Nanobody variants against an HNH endonuclease

HNH endonuclease target, possibly a single domain: MPFSPDSGTQVLSPPPKPSGCELCQRASPLTKHHLIPRTLHNKPRYQKRHSREERLTAIVWLCHPCHKHIHRLYSERELADRLASLEALMNDADIRAFVDWLATKPSGFKPKSPGRKRR

Starting nanobody, numbered sequentially along the chain: EVQLVESGGGLVQPGGSLTLSCAASGSSPSFISMAWYRQAPGKKRELVAEIFYRGILYYMDSVKGRFTISRDNAKNSVYLQMNSLRAEDTAVYYCAARPLRLLGGSGLHWGQGTLVTVSS

This is the structural model for those sequences.
């Protein structure tokens, strides 16, 4: 993720890893979540809506529990269609409830399988 | 468009102090975090300190107890108070903001940098 000395030219690159999860903010090992999930990158619908550079660089860094939870709540298409920003993820009531609960736990805490079914 | 402007760099002797400032100009967007990075000549850029919107703080090990990151939301600004400066703190310091909303590819917003030189 180099800084370019060239003024005025902007090259899209993925954001660097932060010190904590972008949803729960706990200091925990982080994984990349593509806001347009990679399995959808070759589908014509998403190629029309998002450039290749955008699809490859639009990521957020999530701890494993947060990353697993959003995929349990929503399909990849739902994530790409309605939740393709950190703001949208944070404003979703079910994601926010899980994230707020998880944020009270120590960094090494790993939630067990959820007690509620996905609907 | 968001512009980040750093200030407060300069030449200081070992043991001295500096306060770096970073002001966001333009629209006042929501950021998940703001951070200070630094890059010394011939070295890779490194995360120095980060402040998340919930107030959670991070510091790299070598600066803990000497540096303090803070925010002033009314001025749309972030600060890095640097105390007990050492020669190895010499670097260009960059302000970075991690946007809450992605726009056309998801980079951080970066300032142009401010030079800090710690020298006898």
């Amino acid at each position: 993720m180099p800084f370019s000395p060239d003024s005025g030219t902007q090259v899209l690159s993925p954001p660097p890893k932060p010190s904590g999860c972008e949803l729960c903010q706990r200091a925990s090992p982080l994984t990349k979540h593509h806001l347009i999930p990679r399995t959808l990158h070759n589908k014509p619908r998403y190629q029309k809506r998002h450039s290749r550079e955008e699809r490859l660089t639009a990521i957020v860094w999530l701890c494993h529990p947060c990353h697993k939870h959003i995929h349990r709540l929503y399909s990849e298409r739902e994530l790409a269609d309605r939740l393709a920003s950190l703001e949208a993820l944070m404003n979703d009531a079910d994601i926010r409830a899980f994230v707020d609960w998880l944020a009270t736990k120590p960094s090494g805490f790993k939630p067990k399988s959820p007690g509620r079914k996905r609907r | 468009e968001v512009q980040l402007v750093e200030s407060g760099g300069g030449l200081v002797q070992p043991g001295g102090s500096l306060t770096l400032s970073c002001a966001a100009s333009g629209s006042s967007p929501s950021f998940i975090s703001m951070a200070w990075y630094r890059q010394a000549p011939g070295k890779k850029r490194e995360l120095v300190a980060e402040i998340f919107y919930r107030g959670i703080l991070y510091y790299m090990d070598s600066v803990k107890g000497r540096f303090t990151i803070s925010r002033d939301n009314a001025k749309n600004s972030v600060y890095l108070q640097m105390n007990s400066l050492r020669a190895e703190d010499t670097a260009v310091y960059y302000c970075a903001a991690r946007p809450l909303r992605l726009l056309g590819g998801s980079g951080l917003h970066w300032g142009q940098g401010t030079l800090v030189t710690v020298s006898s």

Every structure and effect described here is predicted by computation rather than measured.

Trial 1 changes the binder's glutamate 50 to arginine, glycine 107 to proline and leucine 108 to aspartate, and predicted affinity falls sharply. In the parent, meaning the best design so far, Glu50 lies against target Pro18 and hydrogen bonds to Ser19, Leu108 rests on target Pro16, and Gly107 has no stable partner. The variant cannot be placed reliably on the target, so the charge reversal, the stiffer backbone and the lost hydrophobic side chain all remain possible causes.

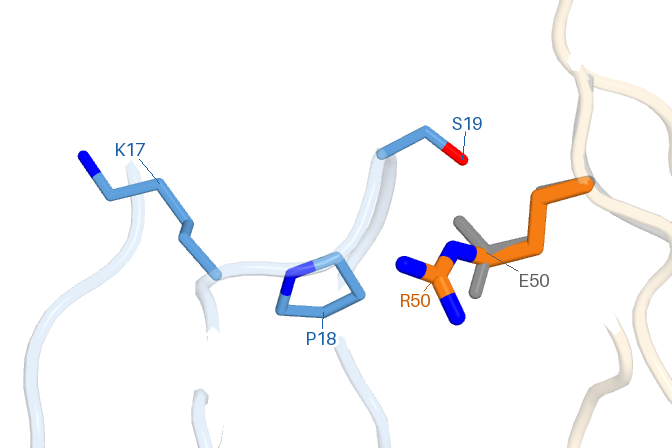
Glutamate 50 to arginine, overlaid on the parent's pose near target Lys17, Pro18 and Ser19, with the old side chain gray, the new one orange and target residues blue. Only one of the repeated predictions is pictured each time, with dashes for its possible hydrogen bonds; a bond that most other predictions lack is treated as absent in the text.

With tyrosine 53 to leucine in trial 2, the modelled interface becomes stronger. Tyr53, in CDR2, lies against target Gln25 and Met90, whereas leucine only grazes Gln25. The neighbouring binder Arg54 gains a backbone hydrogen bond to target Gln25 and a contact with Ala103, so the smaller side chain may let the loop settle better. This variant becomes the parent.

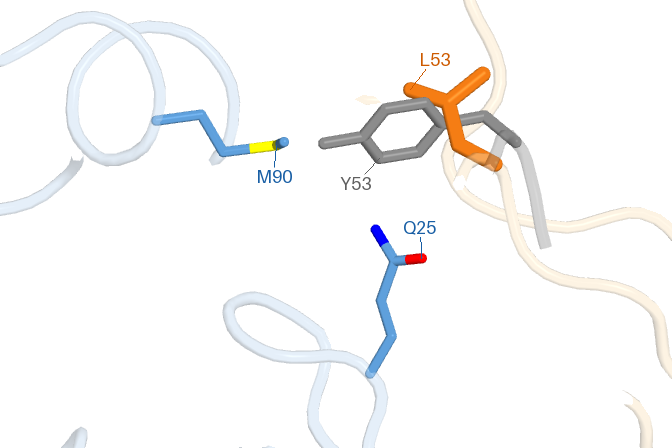
Tyrosine 53 to leucine, beside target Gln25 and Met90.

Trial 3 swaps glycine 107 to tyrosine, and the nanobody is expected to bind much like the parent. The ring gives this CDR3 position contacts with target Leu35 and Ala58, but the binder shifts and its Arg98 stops packing against target Glu22. Gain and loss may cancel, and the replacement is not kept.

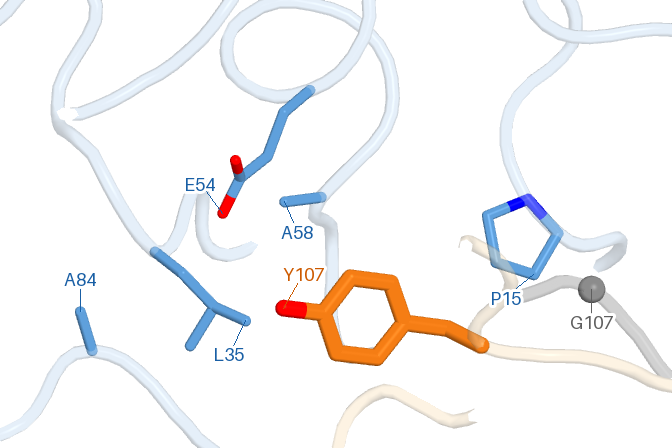
Glycine 107 to tyrosine, with target Pro15, Leu35, Glu54, Ala58 and Ala84.

When trial 4 combines leucine 102 to phenylalanine, glycine 107 to serine and leucine 108 to phenylalanine, affinity is predicted to increase. Leu102 only brushes target Leu35 and Ile59, while Phe102 sits against Leu35, Ala58 and Val60. Ser107 reaches target Pro15, and Phe108 covers both Pro15 and Pro16 where leucine meets Pro16 alone. The broader CDR3 contact appears to outweigh some packing lost by binder Ile32, Arg54 and Arg98, although this trial alone cannot divide the credit. All three replacements are carried forward.

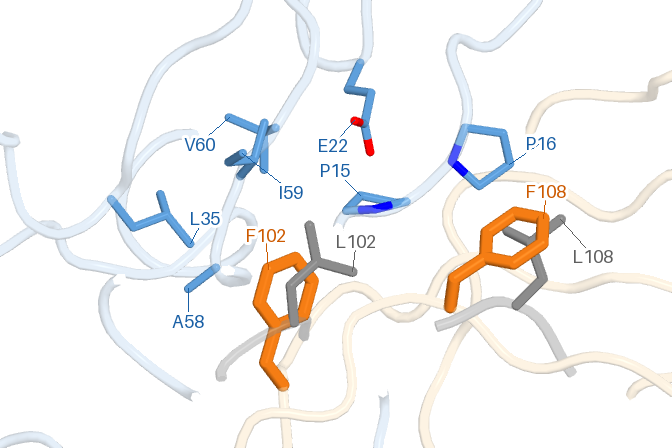
Leucines 102 and 108 to phenylalanine, among target residues including Pro15, Pro16, Leu35, Ala58 and Val60.

Under leucine 100 to histidine, in trial 5, the predicted interface becomes far weaker. Leu100 nestles against target Leu86 and Glu87, and its backbone hydrogen bonds to that of Glu87. Histidine hardly reaches either residue and loses the bond. Binder Arg101 also loses its salt bridge to Glu87, and binder Ile32 leaves target Met90. A polar ring seems to unseat this stretch of CDR3, so leucine stays.

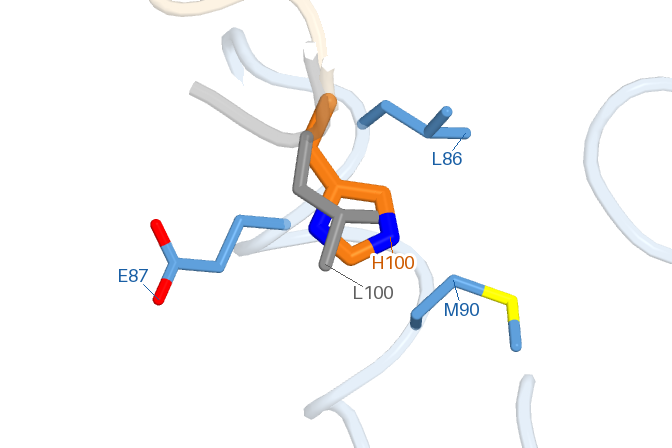
Leucine 100 to histidine, beside target Leu86, Glu87 and Met90.

Change leucine 100 to tryptophan instead, as in trial 6, and the result is a much weaker predicted binder. Tryptophan still lies against target Leu86 and Glu87, and binder Leu103 picks up target Ile36. Yet the backbone bond and the Arg101 salt bridge again disappear, along with the contacts of Ile32 with target Met90 and Phe102 with target Leu35. The site probably depends on leucine's size and shape as well as its hydrophobicity.

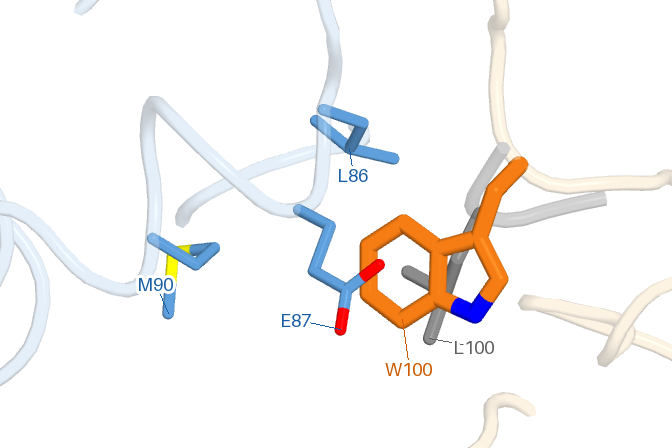
Leucine 100 to tryptophan, beside target Leu86, Glu87 and Met90.

With serine 106 to tryptophan in trial 7, affinity is expected to decrease. Serine skims target Val11, and tryptophan merely skims Leu12. These faint contacts do not explain the loss, and serine is retained.

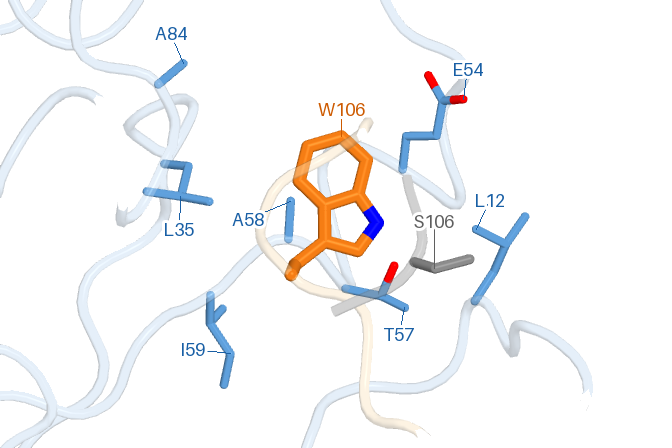
Serine 106 to tryptophan, with the parent overlaid on the new pose, near target residues including Leu12, Leu35 and Ala58.

Under isoleucine 56 to asparagine, in trial 8, the computed interface grows stronger. Both side chains lie against target Gln25, but asparagine adds a hydrogen bond to its backbone, plausibly satisfying a polar group that isoleucine cannot. Elsewhere, binder Arg98 regains its packing against target Glu22, while Leu100 loses its packing against target Leu86. Asn56 joins the parent.

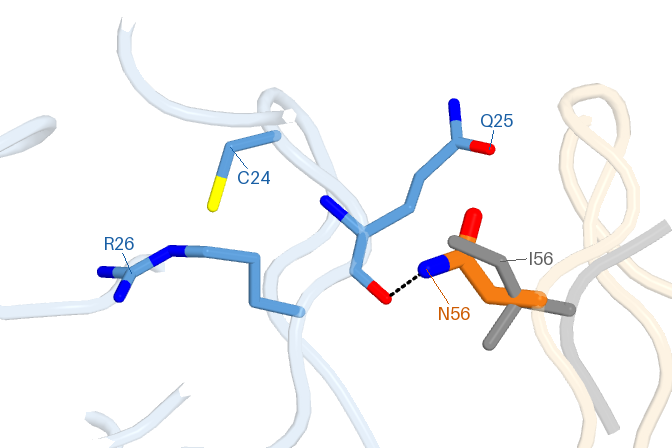
Isoleucine 56 to asparagine, beside target Cys24, Gln25 and Arg26.

Trial 9 swaps serine 106 to proline, and predicted binding ends up about level with the parent's. Serine has no lasting target contact in this parent, and proline only brushes target Leu12. The loop seems to tolerate the constraint without profiting from it, so proline is not adopted.

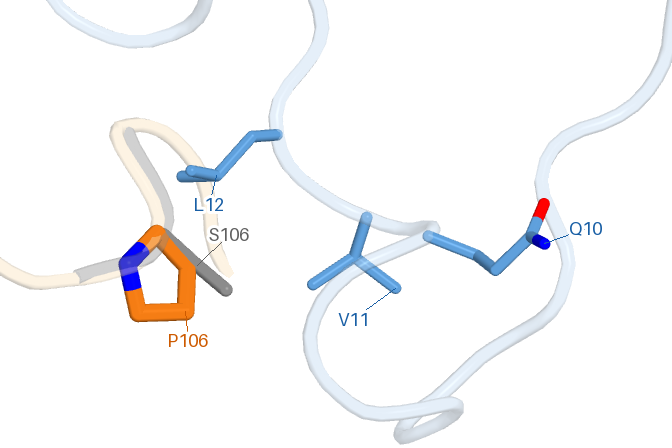
Serine 106 to proline, near target Gln10, Val11 and Leu12.

When trial 10 changes asparagine 56 to aspartate, predicted affinity decreases. Aspartate stays against target Gln25 but loses the hydrogen bond to its backbone. The two side chains are nearly the same shape, but only the amide normally donates a hydrogen bond, which suggests that the target offers a carbonyl here. The added negative charge may also hurt, and Asn56 stays.

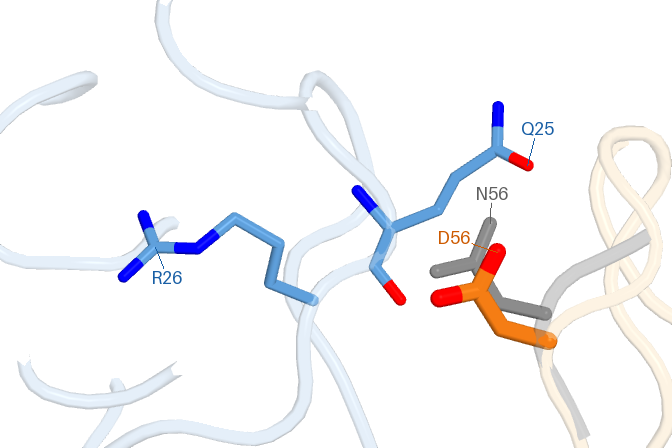
Asparagine 56 to aspartate, beside target Gln25 and Arg26.

With the reversion of phenylalanine 108 to leucine in trial 11, the modelled interface weakens. Leucine holds target Pro16 but gives up Pro15. Binder Arg98 also trades target Pro15 and the Ile59 backbone for Pro18 and the Pro16 backbone. This isolates Phe108 as a useful part of trial 4, probably because a flat aromatic face stacks well on proline rings.

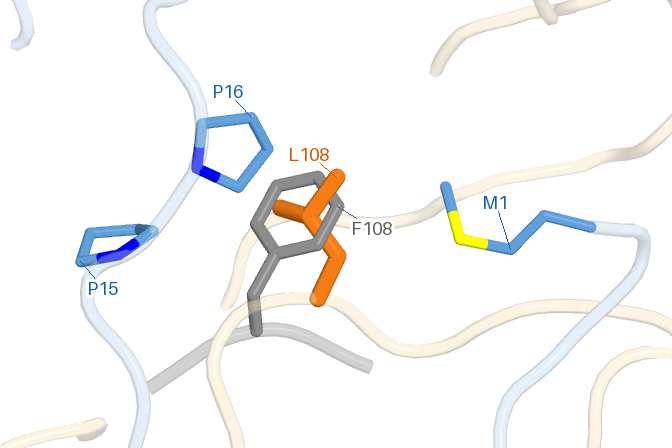
Phenylalanine 108 to leucine, with target Met1, Pro15 and Pro16.

Trial 12 brings in arginine 98 to glutamate, arginine 101 to tyrosine and serine 107 to phenylalanine, and the nanobody is predicted to bind far more weakly. In the parent, Arg98 and Arg101 form salt bridges with target Glu22 and Glu87 respectively, while Ser107 grazes target Ser13 and Pro15. No dependable pose emerges for the variant. Removing both bridges and putting an acid near Glu22 is a likely cause, though the replacements cannot be judged separately.

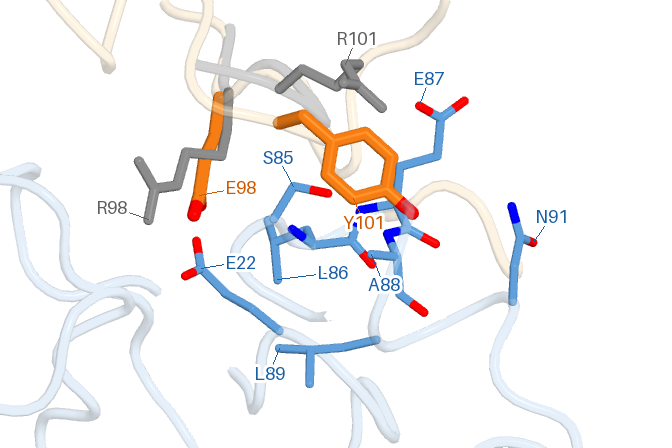
Arginine 98 to glutamate and arginine 101 to tyrosine, overlaid on the parent's pose near target residues including Glu22, Leu86 and Glu87.

With asparagine 56 to threonine, leucine 103 to isoleucine and serine 107 to lysine in trial 13, affinity is expected to drop. Thr56 keeps the hydrogen bond to the target's Gln25 backbone but no longer rests against that residue. Ile103 loses leucine's contacts with target Glu54 and Ala84, and Lys107 loses serine's light touch on target Ser13 and Pro15. Thinner packing may account for the result, but no single replacement can be blamed.

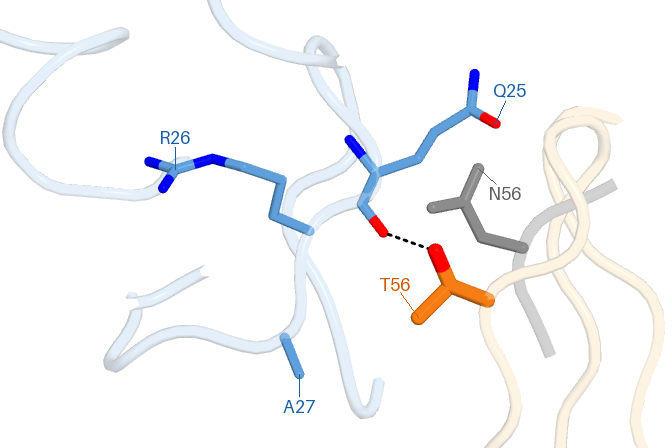
Asparagine 56 to threonine, beside target Gln25, Arg26 and Ala27.

Under glutamate 50 to methionine, arginine 54 to asparagine and serine 107 to histidine, in trial 14, the predicted interface becomes far weaker. The replacements remove the carboxylate that bonds to target Ser19 and the arginine that pairs with target Asp100 and lies along Gln25 and Ala103. Ser107 has little contact to lose. The polar anchors are therefore the natural suspects, but the variant's placement is too uncertain to confirm this.

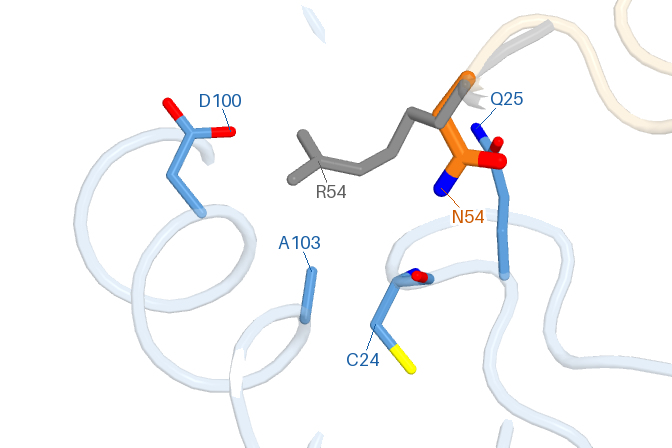
Arginine 54 to asparagine, overlaid on the parent's pose near target Cys24, Gln25, Asp100 and Ala103.

Swap arginine 98 to tyrosine, as in trial 15, and the design ends up a far weaker predicted binder. Arginine touches target Pro15, forms a salt bridge with Glu22 and hydrogen bonds to the Ile59 backbone. Tyrosine fits against target Pro15, Pro16, Pro18 and Glu22 and bonds to the Pro16 backbone, but keeps neither original polar link. Broad packing apparently cannot replace them, so Arg98 stays.

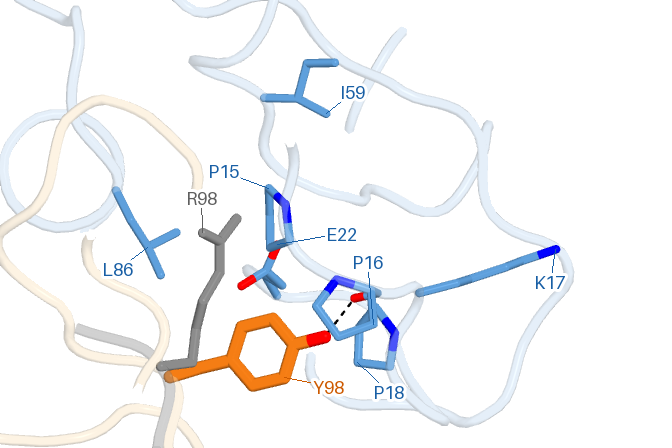
Arginine 98 to tyrosine, among target residues including Pro15, Pro16, Pro18, Glu22 and Ile59.

When trial 16 changes glutamate 50, leucine 100 and leucine 103 all to tyrosine, computed affinity falls steeply. In the parent, Glu50 bonds to target Ser19, Leu100 pairs backbone to backbone with target Leu86 and Glu87, and Leu103 meets target Glu54 and Ala84. The variant has no trustworthy pose to inspect. The loss agrees with the other rings tried at position 100, although any of the three could contribute.

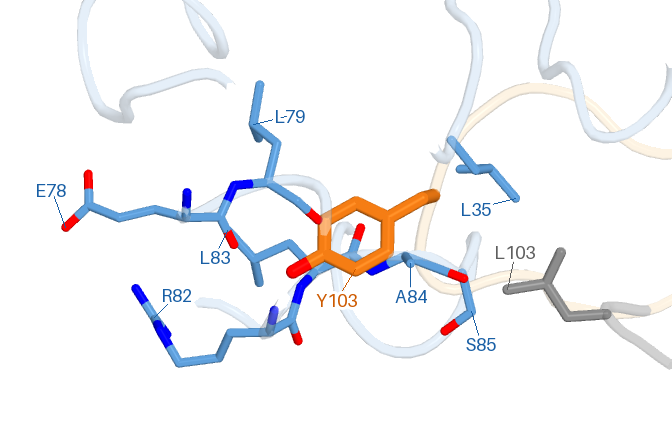
Leucine 103 to tyrosine, overlaid on the parent's pose near target residues including Leu35, Leu83 and Ala84.

Under phenylalanine 102 to alanine, in trial 17, the modelled interface is neither clearly stronger nor weaker. Alanine gives up the contacts with target Leu35, Ala58 and Val60, and binder Ile32 leaves target Met90. The ring thus seems to contribute little despite its snug appearance. With nothing gained, the parent keeps Phe102.

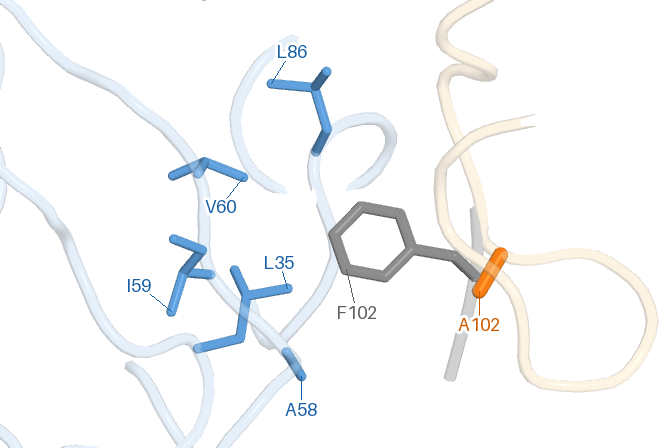
Phenylalanine 102 to alanine, with target Leu35, Ala58, Ile59, Val60 and Leu86.

Trial 18 swaps serine 107 to threonine, and the nanobody is expected to bind about as well as the parent. Both residues only skim target Ser13 and Pro15, so the extra methyl group appears to add little. Binder Leu100 loses its backbone bond to target Leu86 without evident cost, and serine is retained.

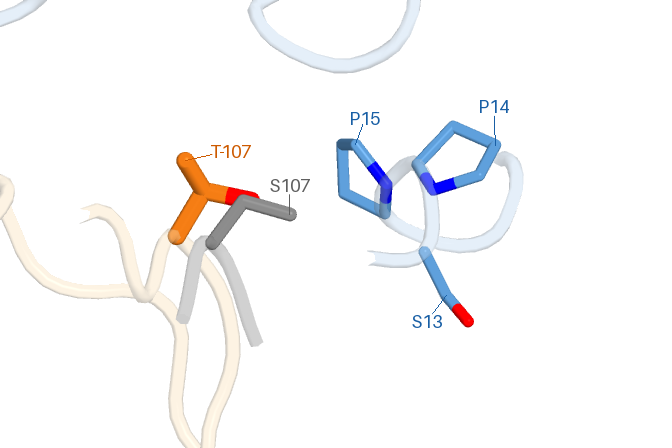
Serine 107 to threonine, beside target Ser13, Pro14 and Pro15.

The best design overall is the variant from trial 8, which differs from the start by Leu53, Asn56, Phe102, Ser107 and Phe108. Its interface is modelled with confidence, and it is predicted to bind far better than the starting nanobody.

Final sequence: EVQLVESGGGLVQPGGSLTLSCAASGSSPSFISMAWYRQAPGKKRELVAEIFLRGNLYYMDSVKGRFTISRDNAKNSVYLQMNSLRAEDTAVYYCAARPLRFLGGSSFHWGQGTLVTVSS

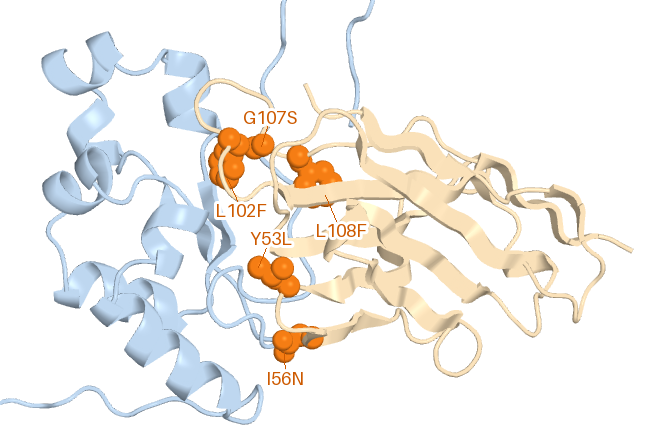
The whole final complex, with the target pale blue, the binder pale orange and the side chains that differ from the start as orange spheres.

Against this target, the predictions favor a CDR3 with arginine at 98 to pair with target Glu22, leucine at 100 to seat the loop along target Leu86 and Glu87, and phenylalanine at 108 across target Pro15 and Pro16. In CDR2 they favor a neutral hydrogen bond donor at 56 that also rests against target Gln25, as asparagine does, and leucine over tyrosine at 53. Single replacements support each of these. Binder Glu50, Arg54, Arg101 and Leu103 also look worth keeping for their respective contacts with target Ser19, Asp100, Glu87 and the Glu54 and Ala84 patch, though they are changed only in combination with other positions.

The predictions argue against rings at binder positions 98 and 100, aspartate at 56, tryptophan at 106 and combinations that strip away the charged anchors. There is more freedom at 102, which accepts alanine, at 106, which accepts proline, and at 107, which accepts threonine. Packing against target Leu35 and Ala58 shows little predicted benefit by itself, so preserving the salt bridges, the hydrogen bond to target Gln25 and the aromatic cover on the target's prolines comes first.